# Mutations in a minibinder against a DjlA domain protein

The target is a bacterial co-chaperone DjlA N-terminal domain-containing protein.

Target sequence: MGEHVNMSWFSNKKKVPQFNHPENMTPIEAVTHLCASIQLADGQADYQEREAWVNAVSELFPEFSEERADRFLKEAQTVLTKKTGSDRMNYILDVINRIKVLLSDEQINVLSPKLSELIEADGIVMTAEMEIAKLVESQLGVSISVDDDL

Starting binder sequence: SNLSAEEIYEAILEIVREIEDQILWLKALFYEVGDAELFLSALRAVLRREGRSLSKSQRDVILDGIEWATVQDKELRATGQTIKERGAALAQ

Modelled complex:
């Protein structure tokens, strides 16, 4: 056996660093975290909300498989469930601002109707989802059309 | 950073074998390494040398790390920030 360096970088770490900040997200991370925030606003994810998210990702990021994109969704859900109240809304605002930095106007115009589909996915529009939609409209300069006849 | 290329390589292998928080640990290692080119080279080396022995999920973690670090490298070049400066700003 040849000589090798036996190093355990983890042995000197006491807990996982908190580097899950919107400021350093990739485009797929930022879009997925926004979609996850809408999904968690009603406390339950359903098939129609997942299908809406898949459609958004596939159109904006066609190079990513659904399986690979799913890792980002799980990461987003983990982060968001640990945040409550204003901490969660501030995080969502930071994610929206990251999207503004990362995506072109054309990509944002593609995203807008996908967010509408996500909010309407199960036919029930929650107050928390509409609050997120209003933040998106104000920060990205788009309209989020939601049919509120239910 | 004082981490050698071999130490970075082995740290990446340890991270991808961890079931939880793999991406968070790769991000932490990026800031410890403090050199985007060195970190990216190490990720690519692990994928090239170990790819057949890693699961698809483990290879995807490495790919996600490469994409994330590439975005950081692009932004650091555009702003003139060092990795240390960017990491300090995020820690606040």
């Amino acid at each position: 056996m040849g000589e090798h360096v036996n190093m355990s970088w983890f042995s000197n770490k006491k807990k996982v660093p908190q580097f899950n900040h919107p400021e350093n997200m990739t485009p797929i991370e930022a879009v997925t975290h926004l979609c996850a925030s809408i999904q968690l606003a009603d406390g339950q994810a359903d098939y129609q909300e997942r299908e809406a998210w898949v459609n958004a990702v596939s159109e904006l990021f066609p190079e990513f498989s659904e399986e690979r994109a799913d890792r980002f969704l799980k990461e987003a859900q983990t982060v968001l469930t640990k945040k409550t109240g204003s901490d969660r809304m501030n995080y969502i605002l930071d994610v929206i601002n990251r999207i503004k930095v990362l995506l072109s106007d054309e990509q944002i115009n593609v995203l807008s109707p996908k967010l509408s589909e996500l909010i309407e996915a199960d036919g029930i529009v929650m107050t928390a989802e509409m609050e997120i939609a209003k933040l998106v409209e104000s920060q990205l300069g788009v309209s989020i059309s939601v049919d509120d006849d239910l | 950073s004082n981490l050698s290329a071999e130490e970075i390589y082995e740290a990446i292998l340890e991270i991808v074998r961890e079931i939880e928080d793999q991406i968070l640990w790769l991000k932490a290692l990026f800031y410890e390494v403090g050199d985007a080119e060195l970190f990216l080279s190490a990720l690519r080396a692990v994928l090239r040398r170990e790819g057949r022995s890693l699961s698809k999920s483990q290879r995807d973690v490495i790919l996600d790390g490469i994409e994330w670090a590439t975005v950081q490298d692009k932004e650091l070049r555009a702003t003139g920030q060092t990795i240390k400066e960017r990491g300090a700003a995020l820690a606040q």

All structures and binding outcomes described here are computed predictions, not measurements.

## Glu32 to Met

Binder Glu32, in helix 2, rests against target Trp9. For its mutation to Met, the model expects binding to fall sharply. The variant cannot be placed reliably on the target, so no contacts can be read, though the loss suggests that the carboxylate matters.

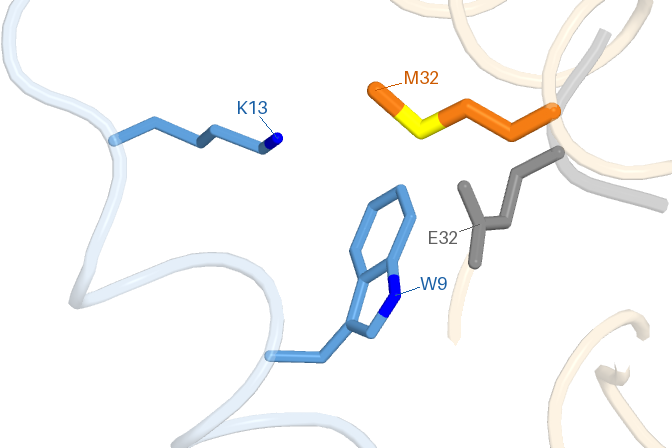
Glu32 to Met beside target Trp9 and Lys13, with the old side chain gray, the new one orange and target residues blue. In every panel, a dashed line is a polar contact in that particular model; the text counts only contacts that most of the models share.

## Ala11 to Gly

Binder Ala11, in helix 1, also contacts target Trp9. The Gly variant's predicted grip is about as tight as before. Gly11 only grazes target Phe10, so the methyl contact with Trp9 appears dispensable.

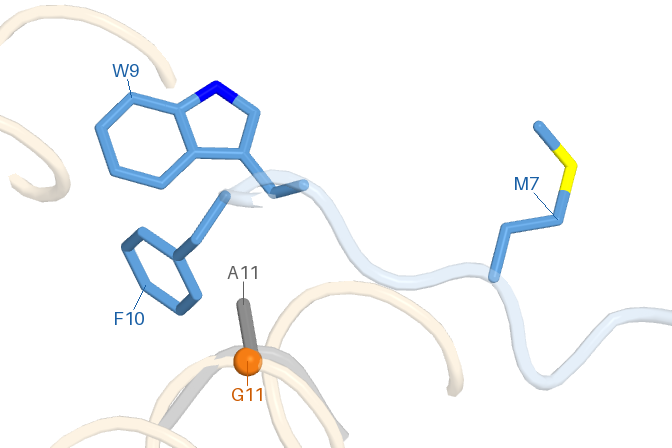
Ala11 to Gly with target Met7, Trp9 and Phe10.

## Leu24 to Thr

Binder Leu24, in helix 2, lies against target Val16. Upon mutation to Thr, the complex is predicted to form about as readily. Thr24 brushes target Val16 and Pro17. Binder Ile19 picks up target Phe10, which may offset packing lost here and elsewhere.

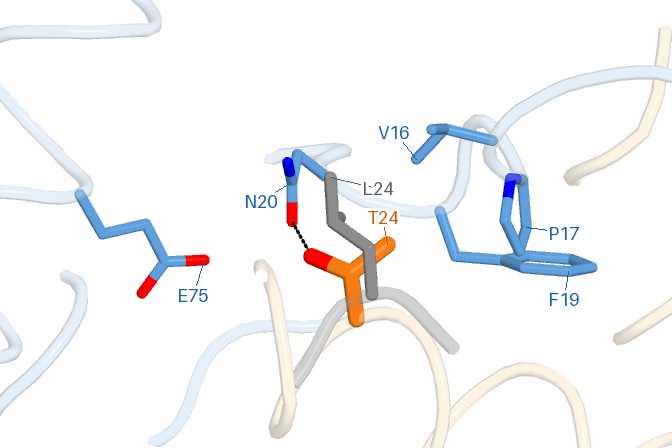
Leu24 to Thr with target Val16, Pro17, Phe19, Asn20 and Glu75.

## Trp25 to Glu

Binder Trp25, in helix 2, spans target Trp9, Phe10, Lys13, Lys15, Val16 and Pro17. Predicted affinity for the Glu variant is essentially flat. Glu25 still meets target Phe10 and Lys13, and its salt bridge with Lys13 may compensate for the missing ring.

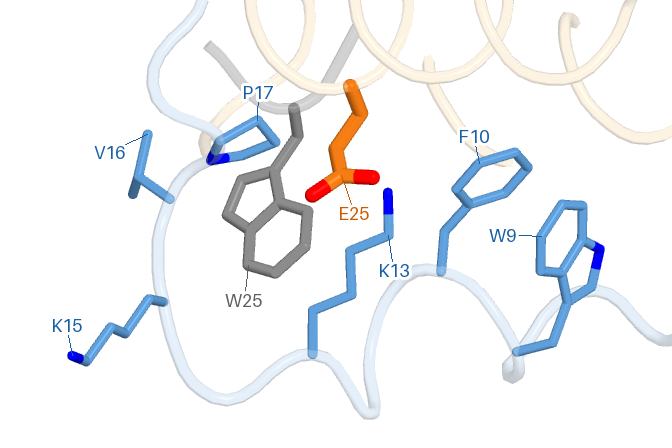
Trp25 to Glu with target Trp9, Phe10, Lys13, Lys15, Val16 and Pro17.

## Trp68 to Met

Binder Trp68, in helix 4, contacts target Asn24 and Thr26 and hydrogen-bonds to the Asn24 backbone. With Met in place, predicted binding rises sharply, and this variant replaces the starting design as the running best.

Met68 itself only skims target Thr26. However, binder Lys27 now packs against and hydrogen-bonds to target Asn24, and binder Glu32 gains a hydrogen bond to target Trp9. Exchanging a rigid ring for a slim, flexible chain may let these polar groups settle into place.

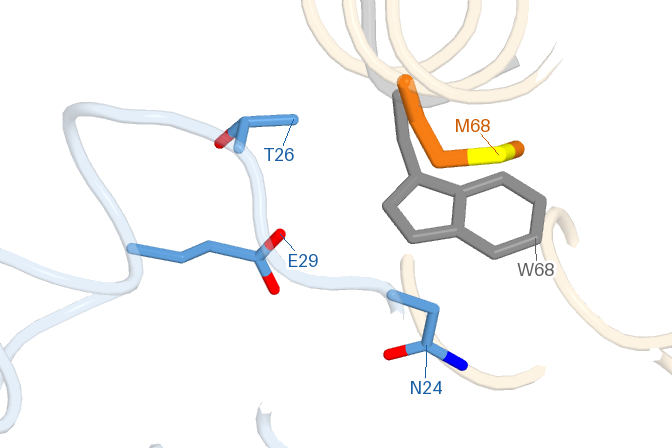
Trp68 to Met with target Asn24, Thr26 and Glu29.

## Ile23 to Phe

Binder Ile23, in helix 2, lightly touches target Glu29 and Phe72. The binder bearing Phe is predicted to underperform the running best by a wide margin. Phe23 finds no consistent partner, and binder Glu18, Leu24 and Lys27 lose packing against target Phe10, Asn20 and Asn24, respectively. The larger ring may disturb how helix 2 sits.

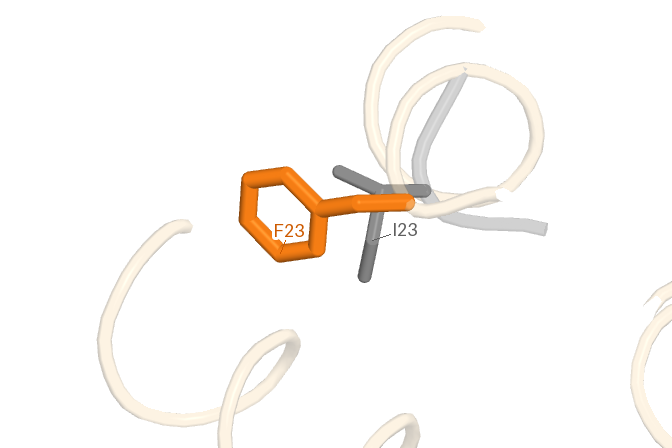
Ile23 to Phe, with the old binder overlaid on the new pose and no target residue close enough to draw.

## Leu29 to Arg

Binder Leu29, in helix 2, leans on target Trp9. For its mutation to Arg, the model expects binding to fall. Arg29 keeps that contact, but binder Ile15 leaves Trp9 and binder Glu14 loses its hydrogen bond to target Ser8. Binder Glu18 trades target Phe10 for a salt bridge with target Lys13. A positive charge here probably unsettles the aromatic patch.

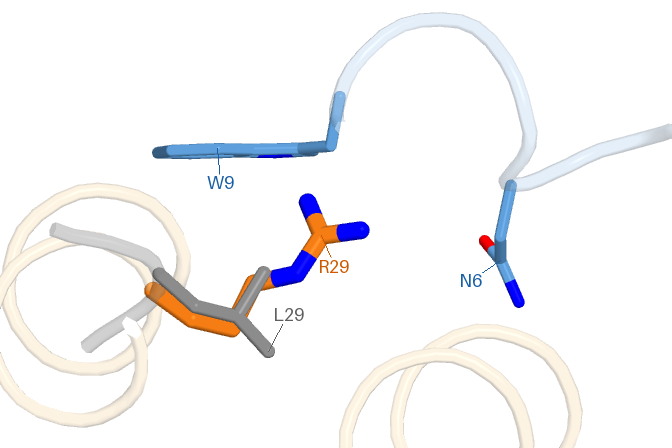
Leu29 to Arg with target Asn6 and Trp9.

## Tyr31 to Trp

Binder Tyr31, in helix 2, contacts target Phe19 and hydrogen-bonds to target Asn24. The Trp variant's modelled grip is looser than before. Trp31 retains both interactions, but binder Lys27 loses its hydrogen bond to Asn24 and binder Leu90 leaves Phe19. The bigger ring may crowd these neighbors.

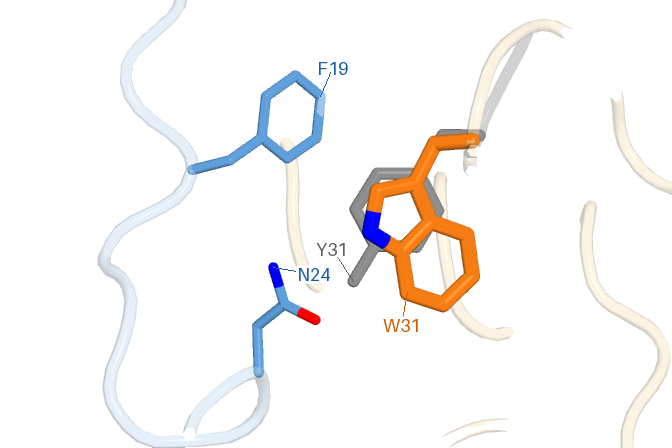
Tyr31 to Trp with target Phe19 and Asn24.

## Glu67 to Ile

Binder Glu67, in helix 4, sits against target Thr26. Upon mutation to Ile, the complex is predicted to form less readily. Ile67 still meets Thr26, while binder Ile23 gains target Phe72 and binder Ile15 and Leu63 lose target Trp9 and Arg68, respectively. These mixed shifts do not clearly explain the decline.

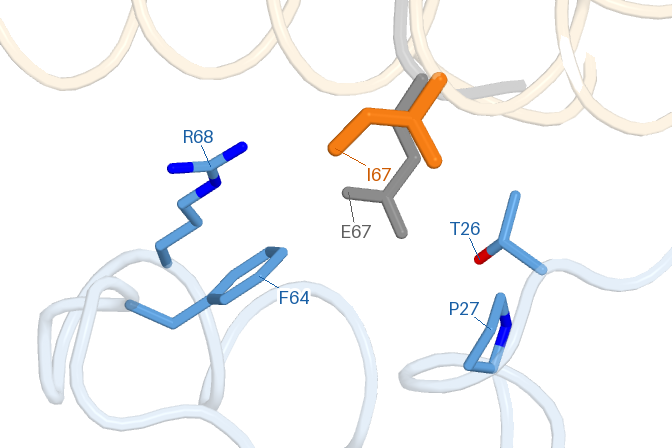
Glu67 to Ile with target Thr26, Pro27, Phe64 and Arg68.

## Leu90 to Lys

Binder Leu90, in helix 5, nestles among target Phe19, His21, Glu23 and Asn24. Predicted affinity for the Lys variant is far lower. Lys90 keeps only Glu23, forming a salt bridge, and losses elsewhere include the hydrogen bond from binder Lys27 to target Asn24. Accommodating a charge here seems to cost more than the bridge returns.

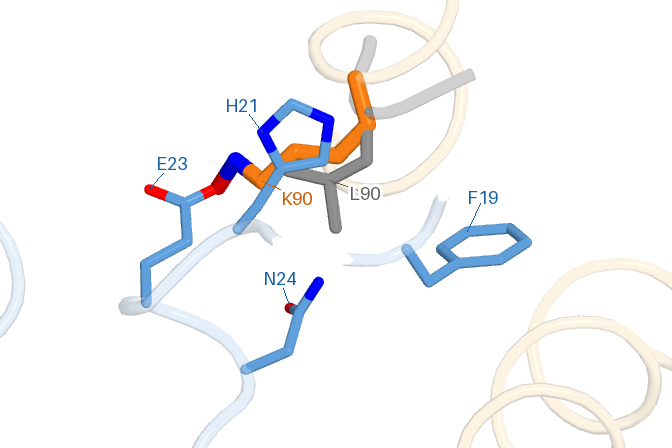
Leu90 to Lys with target Phe19, His21, Glu23 and Asn24.

## Gly51 to Glu

Binder Gly51, in helix 3, makes no lasting contact with the target. With Glu in place, predicted binding falls. Glu51 also lacks a partner, yet binder Tyr31 loses its hydrogen bond to target Asn24, while binder Arg86 gains a salt bridge with target Glu23. The effect is presumably indirect, perhaps through a backbone shape that favors glycine.

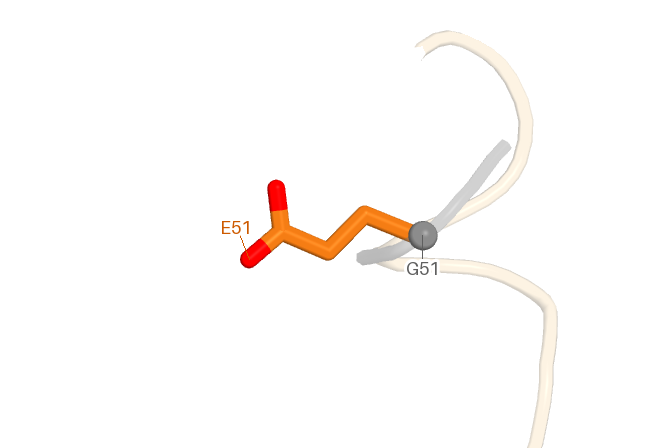
Gly51 to Glu, with no target residue close enough to draw.

## Leu90 to Asp

Asp replaces binder Leu90, the helix 5 residue touching target Phe19, His21, Glu23 and Asn24. The binder bearing it is predicted to fall far short of the running best. Asp90 contacts only target His21, with a hydrogen bond. As with Lys, binder Lys27 loses its bond to target Asn24, and binder Ile15 and Leu63 leave target Trp9 and Arg68. Either charge appears unwelcome here.

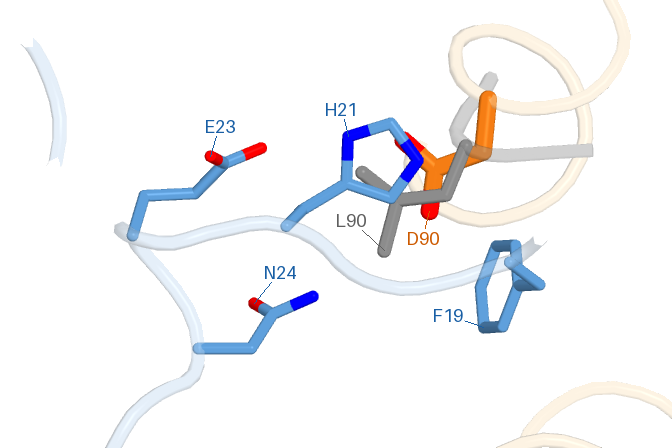
Leu90 to Asp with target Phe19, His21, Glu23 and Asn24.

## Met68 to Thr

Binder Met68, carried forward in helix 4, has only slight contact with target Thr26. For its mutation to Thr, the model expects binding to fall steeply. Thr68 grazes target Thr26, Glu29 and Phe72. Binder Ile23 and Val71 gain packing, while binder Leu63 loses target Arg68. The contacts do not explain so large a drop, though a beta-branched residue may suit this helix less well than Met.

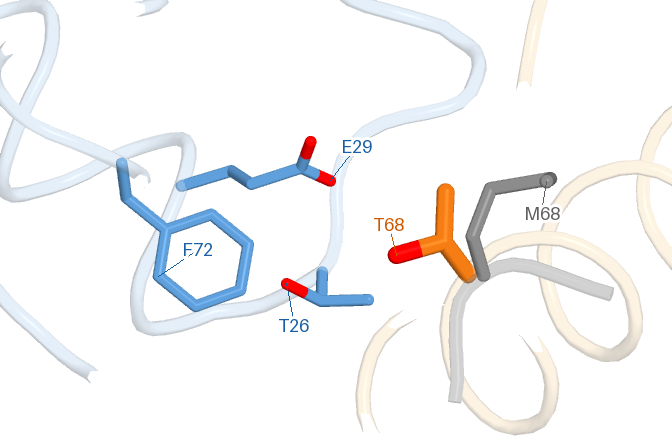
Met68 to Thr with target Thr26, Glu29 and Phe72.

## Ser57 to Ala

Binder Ser57, in helix 4, hydrogen-bonds to target Arg71. The Ala variant's predicted grip is hardly tighter or looser than before. Ala57 lacks the hydroxyl and merely brushes Arg71. The bond apparently adds little, perhaps because water can replace it.

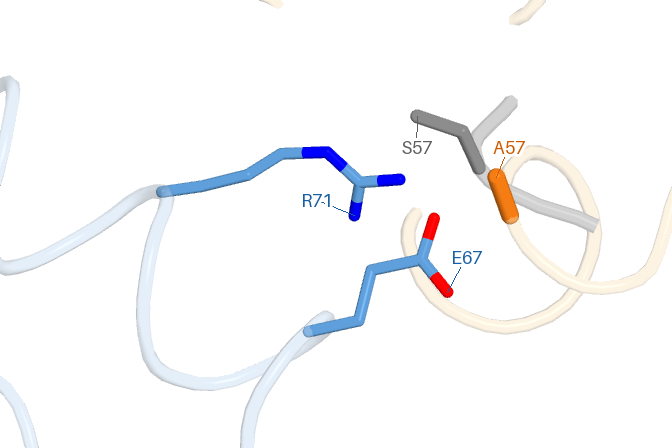
Ser57 to Ala with target Glu67 and Arg71.

## Leu90 to Thr

Thr replaces binder Leu90 in helix 5, where it meets target Phe19, His21, Glu23 and Asn24. Upon this mutation, the complex is predicted to form about as readily, and the running best keeps Leu. Thr90 holds target His21 and Glu23, and binder Gln92 gains target Gln18. Since Thr also gives up Phe19 and Asn24, charge is a likelier cause of the Lys and Asp penalties than that lost packing alone.

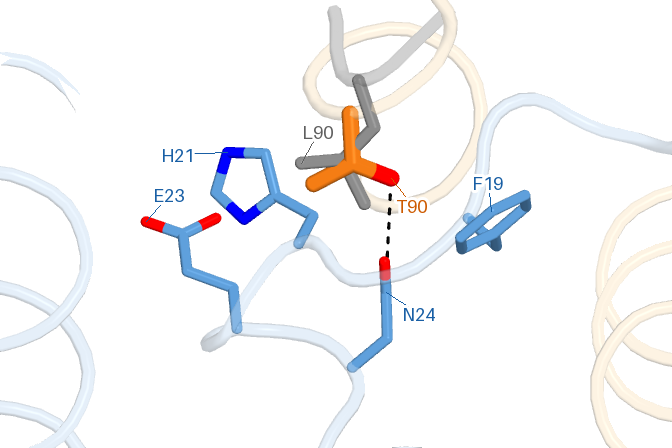
Leu90 to Thr with target Phe19, His21, Glu23 and Asn24.

## Asp21 to His

Binder Asp21, in the loop before helix 2, touches target Val16. Predicted affinity for the His variant is far higher, making it the running best, with Met68 retained.

Binder His21 keeps Val16 and adds target Glu75, through packing and both backbone and side-chain hydrogen bonds. Binder Leu24 also reaches that glutamate, although binder Ile15 leaves target Trp9. Histidine probably helps by offering a hydrogen-bond donor to a carboxylate that aspartate would repel.

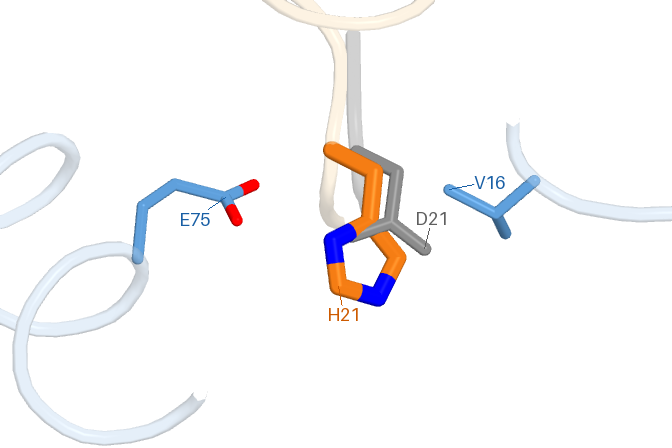
Asp21 to His with target Val16 and Glu75.

## Glu32 to Leu

Binder Glu32, in helix 2, now packs against and hydrogen-bonds to target Trp9 and forms a salt bridge with target Lys13. With Leu in place, predicted binding falls sharply. Leu32 keeps only the packing, and binder Leu3, Glu14 and Glu18 lose contacts along target Ser8 to Phe10, despite gains elsewhere. Together with the Met variant, this suggests that a nonpolar side chain cannot stand in for the carboxylate.

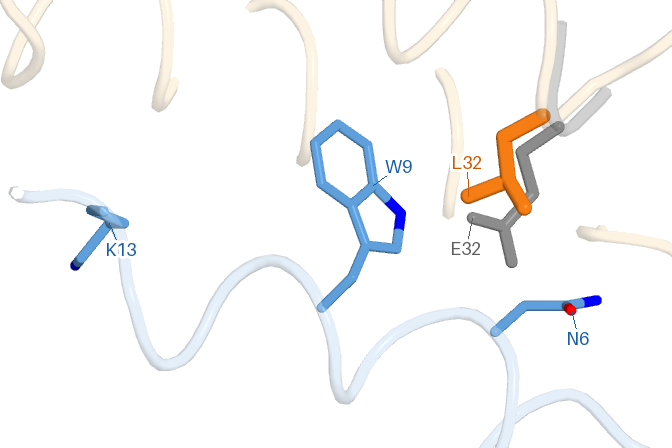
Glu32 to Leu with target Asn6, Trp9 and Lys13.

## Trp68 to Met with Asp21 to His

The best design overall carries these two mutations and is predicted to bind far better than the starting design.

Final binder sequence: SNLSAEEIYEAILEIVREIEHQILWLKALFYEVGDAELFLSALRAVLRREGRSLSKSQRDVILDGIEMATVQDKELRATGQTIKERGAALAQ

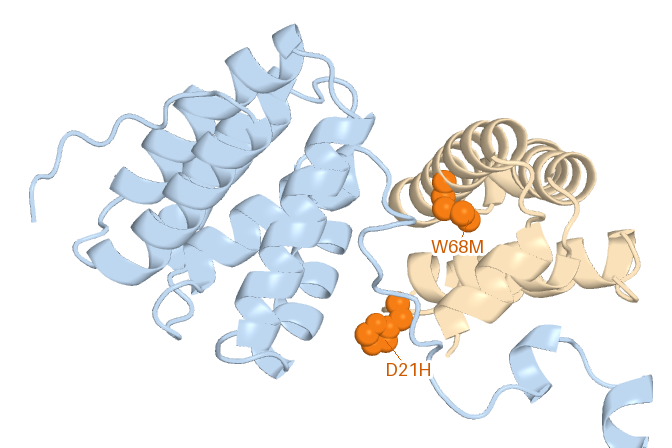
The final complex, with the target pale blue, the binder pale orange and the mutated binder side chains, His21 and Met68, as orange spheres.

## What the predictions favor

The modelled interface rests largely on binder helix 2, which covers target Trp9, Phe10, Val16, Pro17 and Phe19. Here the predictions favor Glu over a nonpolar residue at binder position 32, Leu over Arg at 29, and Ile23 and Tyr31 over bulkier aromatics. The hydrogen bonds from binder Lys27 and Tyr31 to target Asn24 seem worth preserving, since several poorer variants lose one.

Elsewhere on the binder, they favor a hydrogen-bond donor, His, at 21 facing target Glu75, flexible Met over Trp or Thr at 68, and uncharged Leu or Thr at 90. Binder Asp64 forms salt bridges with target Arg68 and Arg71, though no variant tests their value. Binder positions 11, 24, 25 and 57 each tolerate the one mutation tried, so even an extensive contact need not be essential.

The changes to avoid, by these predictions, are a charge at binder position 90, a positive charge at 29, added bulk at 23 or 31, nonpolar replacements for Glu32 or Glu67, and Glu in place of Gly51.